# Tuning a minibinder against a Kurthia DUF4352 protein

Our target is a DUF4352 domain-containing protein from Kurthia.

Target sequence: MKKAFYTLPITVLLLLTACSQTSVEKVSGEERSSSTKTDEAYQLGDTLKIDDVIVKITEAKQTDPIQFTKSKKGKIVTIDVDVRNNSKDSIFIDRHDFALVSKGEKAVGYHGYEELPLSEELNRGEQADGKLYFDVKPASSYKLVYKPNFTADQTEIHFDIPAPTSTASSE

Starting binder sequence: SRNSPESLEFRREQKELEKERQILFRKAYAVAAEKGISEEIEELLEQLRDAGEGDAPVEVYREIIRKLEAL

Structure prediction before any mutation:
Amino acid sequence: MKKAFYTLPITVLLLLTACSQTSVEKVSGEERSSSTKTDEAYQLGDTLKIDDVIVKITEAKQTDPIQFTKSKKGKIVTIDVDVRNNSKDSIFIDRHDFALVSKGEKAVGYHGYEELPLSEELNRGEQADGKLYFDVKPASSYKLVYKPNFTADQTEIHFDIPAPTSTASSE
Amino acid sequence: SRNSPESLEFRREQKELEKERQILFRKAYAVAAEKGISEEIEELLEQLRDAGEGDAPVEVYREIIRKLEAL
């Protein structure tokens, strides 16, 4: 009598993780690039297309603290952001998606200005502008780190921000 | 996914809490301005800034305001 070999079928269940690559491109001179994000930092004033979302960091200013709420780190940097949602999905853009860094040190948020920091839900075709408020050590430059919450992967985008000087305007 | 309806609803709720925190921030500064500068007031305002930095629950802000009002 020959022994029958039982070959157990090993069903390898391949869990296919849908990996979508986020597209980040600088929109300059009205031409588009299809390249993925590079390691180079973008600059203040650059317009980016992140998938179908358009983001521009328009301005960085030093602003005066309000009465009774001193800067902890020495300086308040206010950053202006413009966003347009050209995608077909609603997105959220929020101050918590941004960090300001110098020499490995993160700014803290500054609170108390009358205008609320950026926190907007944008339906398809909608746009907003808003402000980010950072309490930072004085430095020659900063890195603004943006981590959009609407991308399929953990996208991280860097902007070089020259240290702003004080402006006449505060509050 | 990262942009689900549940995620958007959570973020809407967080936006409303941020508005309330900002109202409470301004109330605390108004109370502090009425009381004037003291070491106790500066310490409570420092706690308020730490609460804002950490996105603390609104109950933390209300407690700080009660302490300011008691001075």

Every structure we look at is a computational prediction, and every outcome is calculated from the modelled interface rather than measured.

## Trial 1: R11->S

We begin in the binder's first helix with R11->S, which ranks far lower than the start. The arginine lies against target F92 and N149 and forms a salt bridge with D97. Serine has neither that reach nor that charge, which may be why the variant cannot be placed reliably on the target. The start remains our working design.

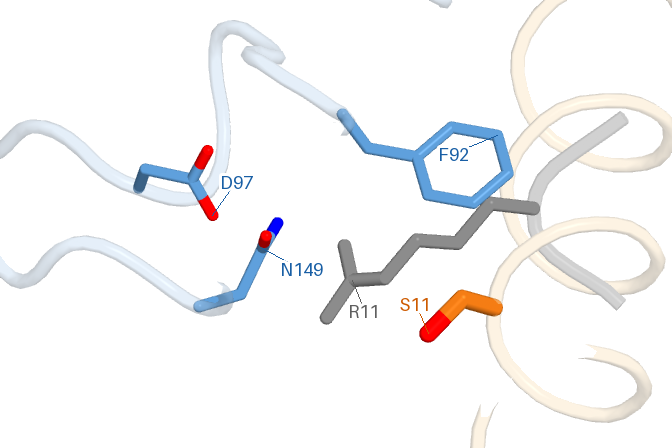
R11->S near target F92, D97 and N149, with the old side chain gray, the new one orange and target residues blue. Only one of the repeated predictions is pictured each time, with dashes for its possible hydrogen bonds; the text goes by what most predictions agree on, which may be fewer bonds.

## Trial 2: N3->L, L8->R, K15->Y

Next come N3->L, L8->R and K15->Y, which together rank about level with the working design. Binder position 3 gives up a hydrogen bond to the backbone of target S90, and the new R8 makes one. Binder Y15 lies along target F92 and S119 through E121, without lysine's salt bridge to E120. Gains and losses may cancel, and none of these mutations is kept.

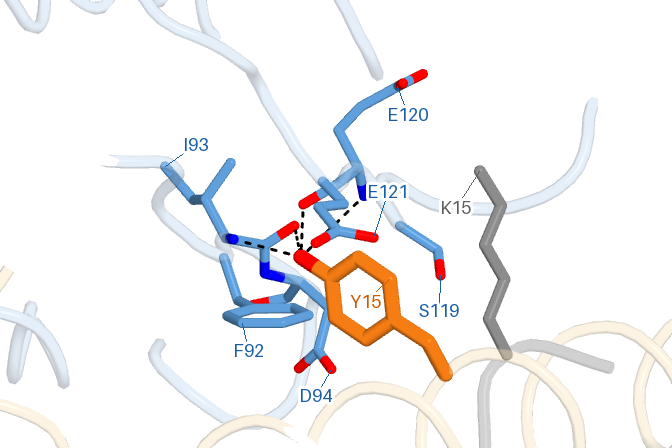
K15->Y near target F92, S119, E120 and E121.

## Trial 3: D55->T

D55->T, in the loop after the binder's second helix, is computed to be unfavorable. Aspartate pairs with the positive charge of target R95 and hydrogen bonds to H96. Neutral threonine cannot form that salt bridge, a plausible cause, although the variant's placement is uncertain. D55 stays.

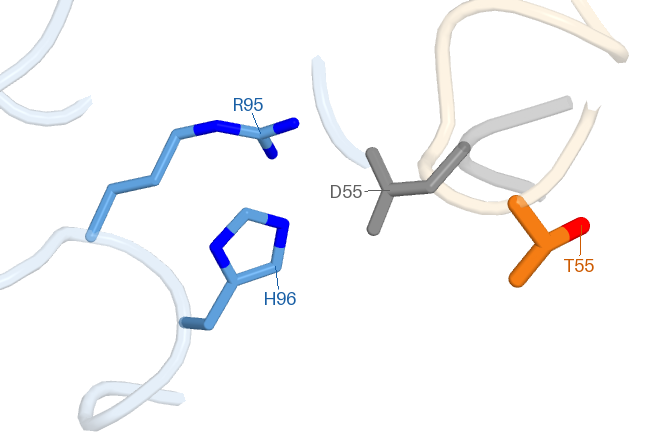
D55->T near target R95 and H96, with the variant laid onto the earlier design's pose.

## Trial 4: Q22->F

Back in the first helix, Q22->F scores above the working design. Glutamine hydrogen bonds to target H111 and touches L116. Phenylalanine gives up the bond and rests against both L116 and E114, so covering this patch with a nonpolar ring seems to be worth more. We carry F22 forward.

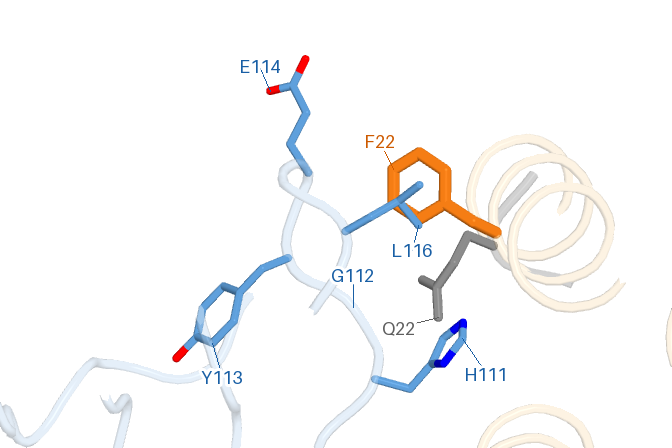
Q22->F near target H111, E114 and L116.

## Trial 5: L8->N

With L8->N, early in the first helix, the ranking hardly moves. Leucine contacts target S90 and I91, whereas asparagine leans toward F92. This position apparently tolerates a polar side chain of similar size, but the working design keeps L8.

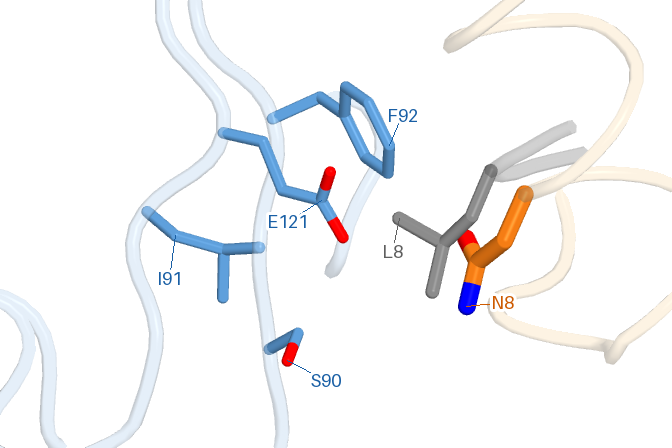
L8->N near target S90, I91 and F92.

## Trial 6: R11->K

R11->K is expected to reduce affinity sharply. Lysine still reaches target F92, but the contact with N149 and the salt bridge to D97 disappear. Notice that positive charge alone is not enough: the site seems to need arginine's broad, flat guanidinium group. We keep R11.

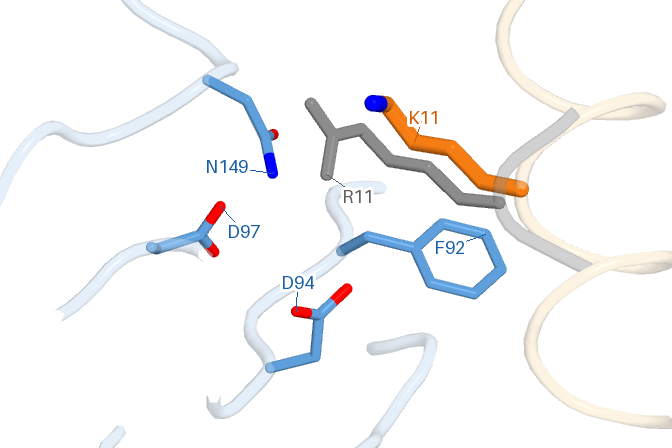
R11->K near target F92, D97 and N149.

## Trial 7: R12->Y

One residue along, R12->Y scores far below the working design. This arginine lies against target E121 and forms a salt bridge with it. The tyrosine variant has no dependable docked arrangement, so we can only infer that the lost charge pair or the bulky ring is responsible. R12 remains.

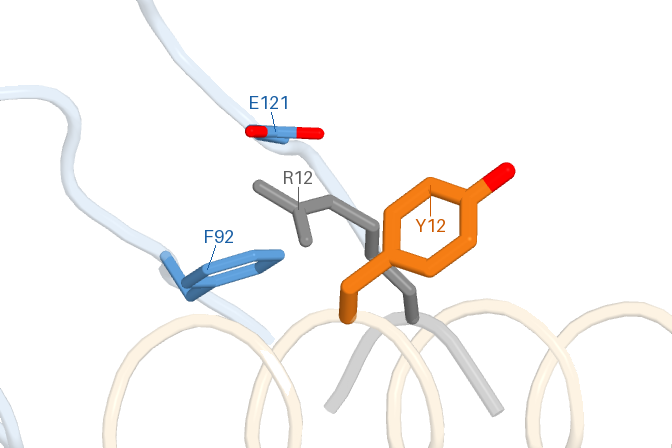
R12->Y near target F92 and E121.

## Trial 8: K19->R, R49->N, D55->Q

Now take K19->R, R49->N and D55->Q, a combination computed to be strongly unfavorable. Binder position 19 only grazes target L116 either way. In the second helix, binder R49 contacts target T69 and K72 and hydrogen bonds to the backbone of K70, while the shorter asparagine scarcely reaches the surface. Binder Q55 keeps the hydrogen bond to target H96 but loses the salt bridge to R95. That echoes D55->T, though we cannot divide the blame. The set is dropped.

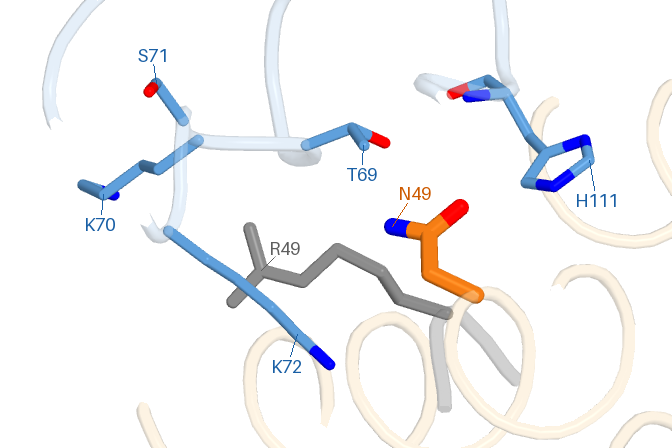
R49->N near target T69, K70, K72 and H111.

## Trial 9: R11->H

R11->H ranks much lower than the working design. Like lysine, histidine holds on to target F92 while losing N149 and D97. Its short, mostly neutral side chain probably cannot span this site, and arginine again stays.

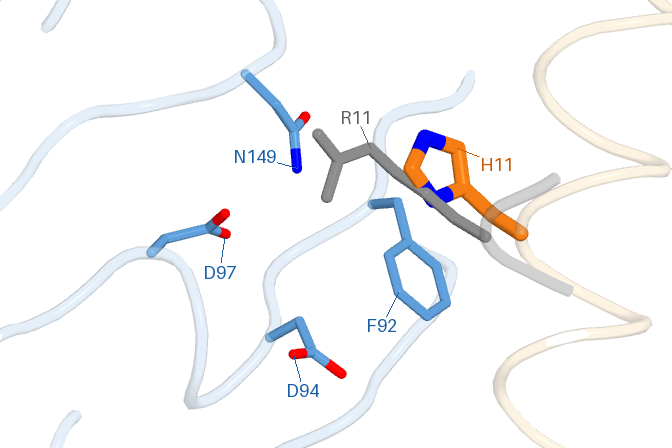
R11->H near target F92, D97 and N149.

## Trial 10: R49->A

R49->A is computed to be roughly neutral. Alanine loses the hydrogen bond to the backbone of target K70 and most of the contact with T69 and K72. However, it also removes a positive charge from beside K72, and that relief may offset the loss. The working design is unchanged.

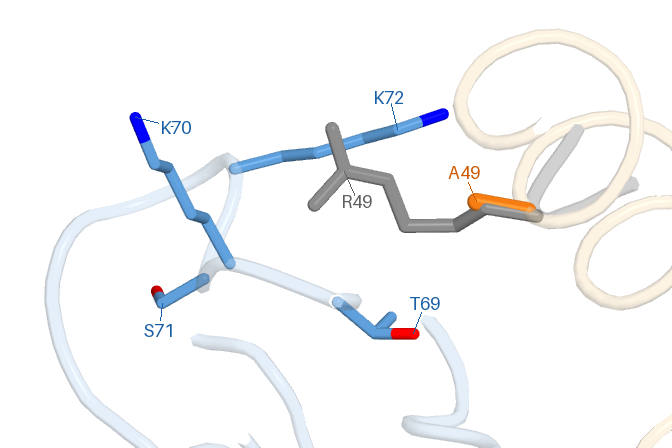
R49->A near target T69, K70 and K72.

## Trial 11: R49->Q

At the same position, R49->Q is expected to enhance affinity greatly. Glutamine keeps contact with target T69, settles against H111 and hydrogen bonds to the H111 backbone. Compare this with alanine: both remove the like charge near target K72, but glutamine also stays engaged with the surface, which likely makes the difference. Q49 joins F22 in the working design.

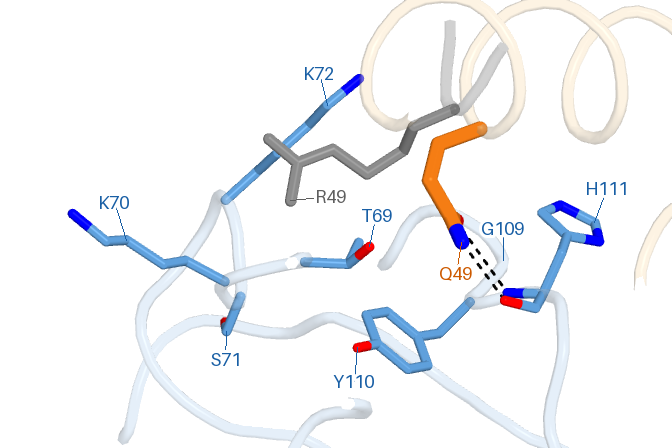
R49->Q near target T69, K72 and H111.

## Trial 12: K19->R

On its own, K19->R scores about even with the working design. Both of these first-helix side chains are positive and merely brush target L116, so there is little to tell them apart. The mutation is not adopted here.

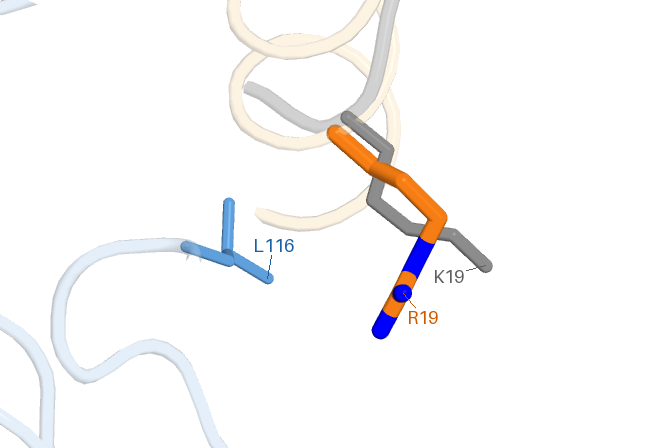
K19->R near target L116.

## Trial 13: I23->K

I23->K, also in the first helix, leaves predicted affinity essentially unchanged. Neither side chain makes lasting contact with the target, which presumably explains why even a new charge matters so little. We stay with I23.

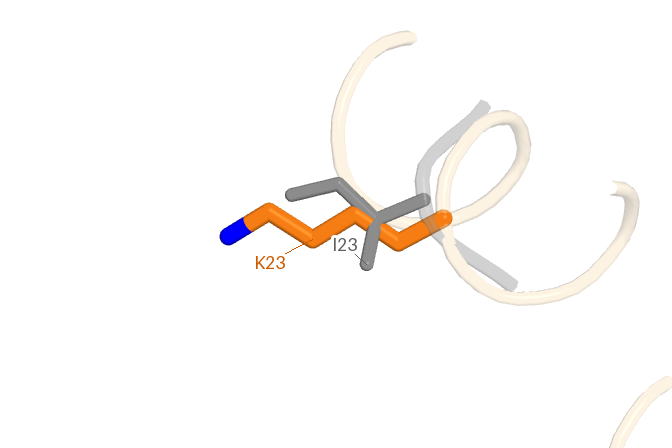
I23->K, with no target residue close enough to be drawn.

## Trial 14: N3->Q, Y29->N, A32->L

Together, N3->Q, Y29->N and A32->L score far below the working design. In the binder's opening loop, Q3 hydrogen bonds to target N149 in place of the S90 backbone. In the first helix, binder Y29 covers target I66, T69 and G112 and hydrogen bonds to T69, whereas asparagine hardly meets that patch. Binder position 32 touches target F68 before and after. A small polar residue may suit this partly hydrophobic loop poorly, or the larger L32 may crowd it, but no mutation is isolated. All are discarded.

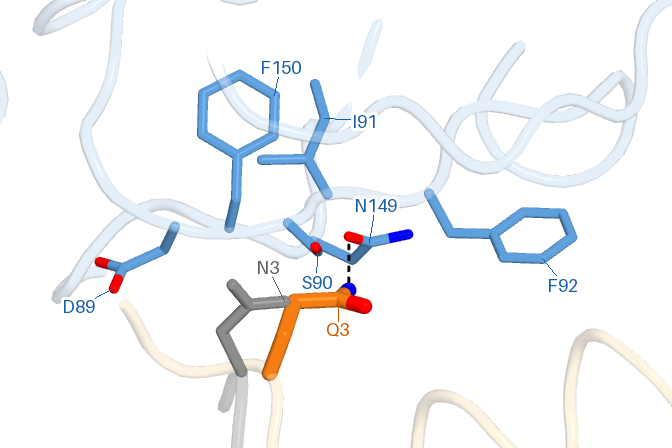
N3->Q near target S90, I91, N149 and F150.

## Trial 15: K19->R, Y29->L, G52->A

The combination of K19->R, Y29->L and G52->A ranks higher than the working design. Binder R19 still only grazes target L116. Binder L29 loses tyrosine's hydrogen bond and just skims the target loop around F68. In the second helix, binder A52 rests on target H111 and hydrogen bonds to it through its own backbone, where glycine made only faint contact. Meanwhile, binder Q49 shifts from target H111 toward K70 and K72.

Alanine adds contact and generally favors helices, so it is a plausible contributor, but the credit belongs to the set. All three mutations go forward.

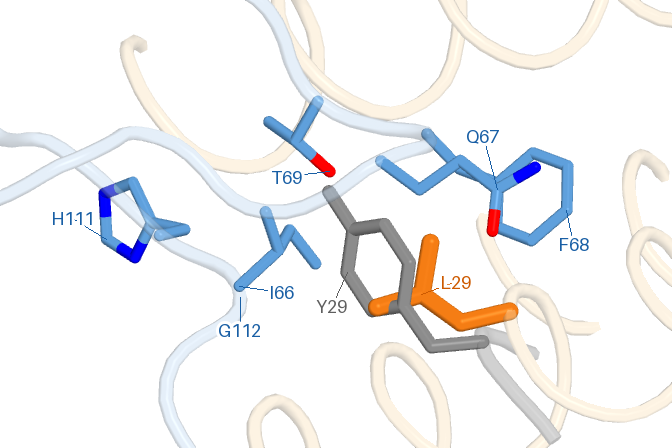
Y29->L near target I66, F68, T69 and G112.

## Trial 16: R26->Y

R26->Y, in the first helix, is expected to reduce affinity. Arginine forms a salt bridge with target E114 and hydrogen bonds to the backbone of G112. Tyrosine still touches E114 and hydrogen bonds to it, but that apparently cannot replace the charge pair and the backbone bond. R26 stays.

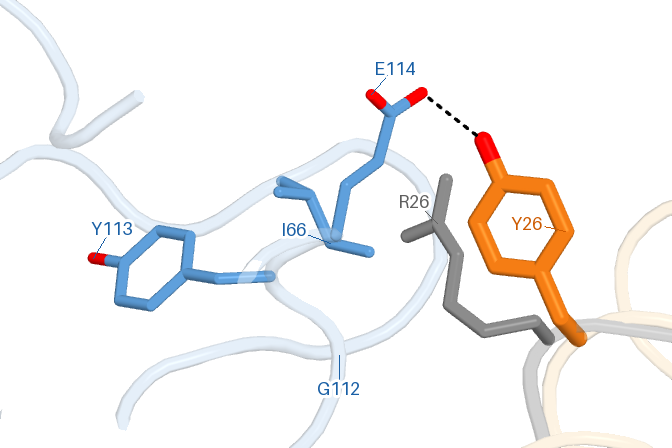
R26->Y near target G112, Y113 and E114.

## The resulting design

The best design comes from trial 15 and ranks far higher than the start, with a confidently predicted interface. It carries K19->R, Q22->F, Y29->L, R49->Q and G52->A.

Final binder sequence: SRNSPESLEFRREQKELERERFILFRKALAVAAEKGISEEIEELLEQLQDAAEGDAPVEVYREIIRKLEAL

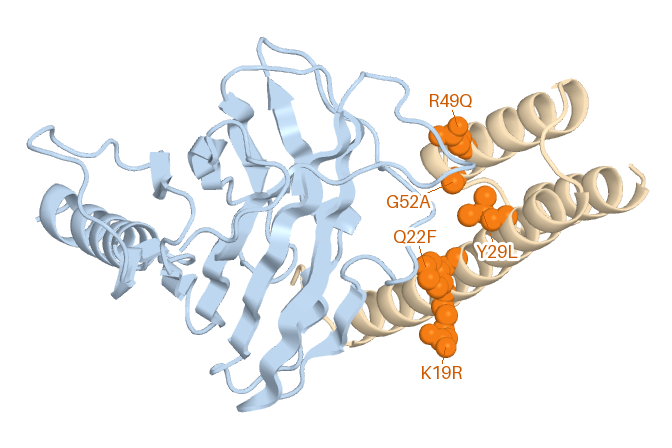
The whole final complex, with the target pale blue, the binder pale orange and side chains that differ from the start as orange spheres.

## What this target wants from a binder

So what should we take away? Along the binder's first helix, the predictions favor arginine at 11, against target F92 and N149, and at 12 and 26, opposite target E121 and E114. The salt bridge from binder R11 to target D97 is absent from the final model, so shape may matter there as much as charge. Phenylalanine is favored at binder position 22, over target E114 through L116.

In and after the second helix, they favor neutral glutamine at 49, near target T69 and K72, and aspartate at 55, facing target R95 and H96. Binder A52 and L29 are supported only as part of a combination. Binder E18, D50 and E53 form salt bridges, and F25, A33, I37 and L45 cover target H111 or F68, but none of these is tested by mutation. Binder positions 8, 19 and 23 tolerate the single substitutions tried.

The predictions argue against replacing binder R11, even with lysine, against tyrosine at 12 or 26, and against giving up the negative charge at 55. Beside target K72, they favor removing the binder's positive charge at 49 while keeping a side chain long enough to reach the surface.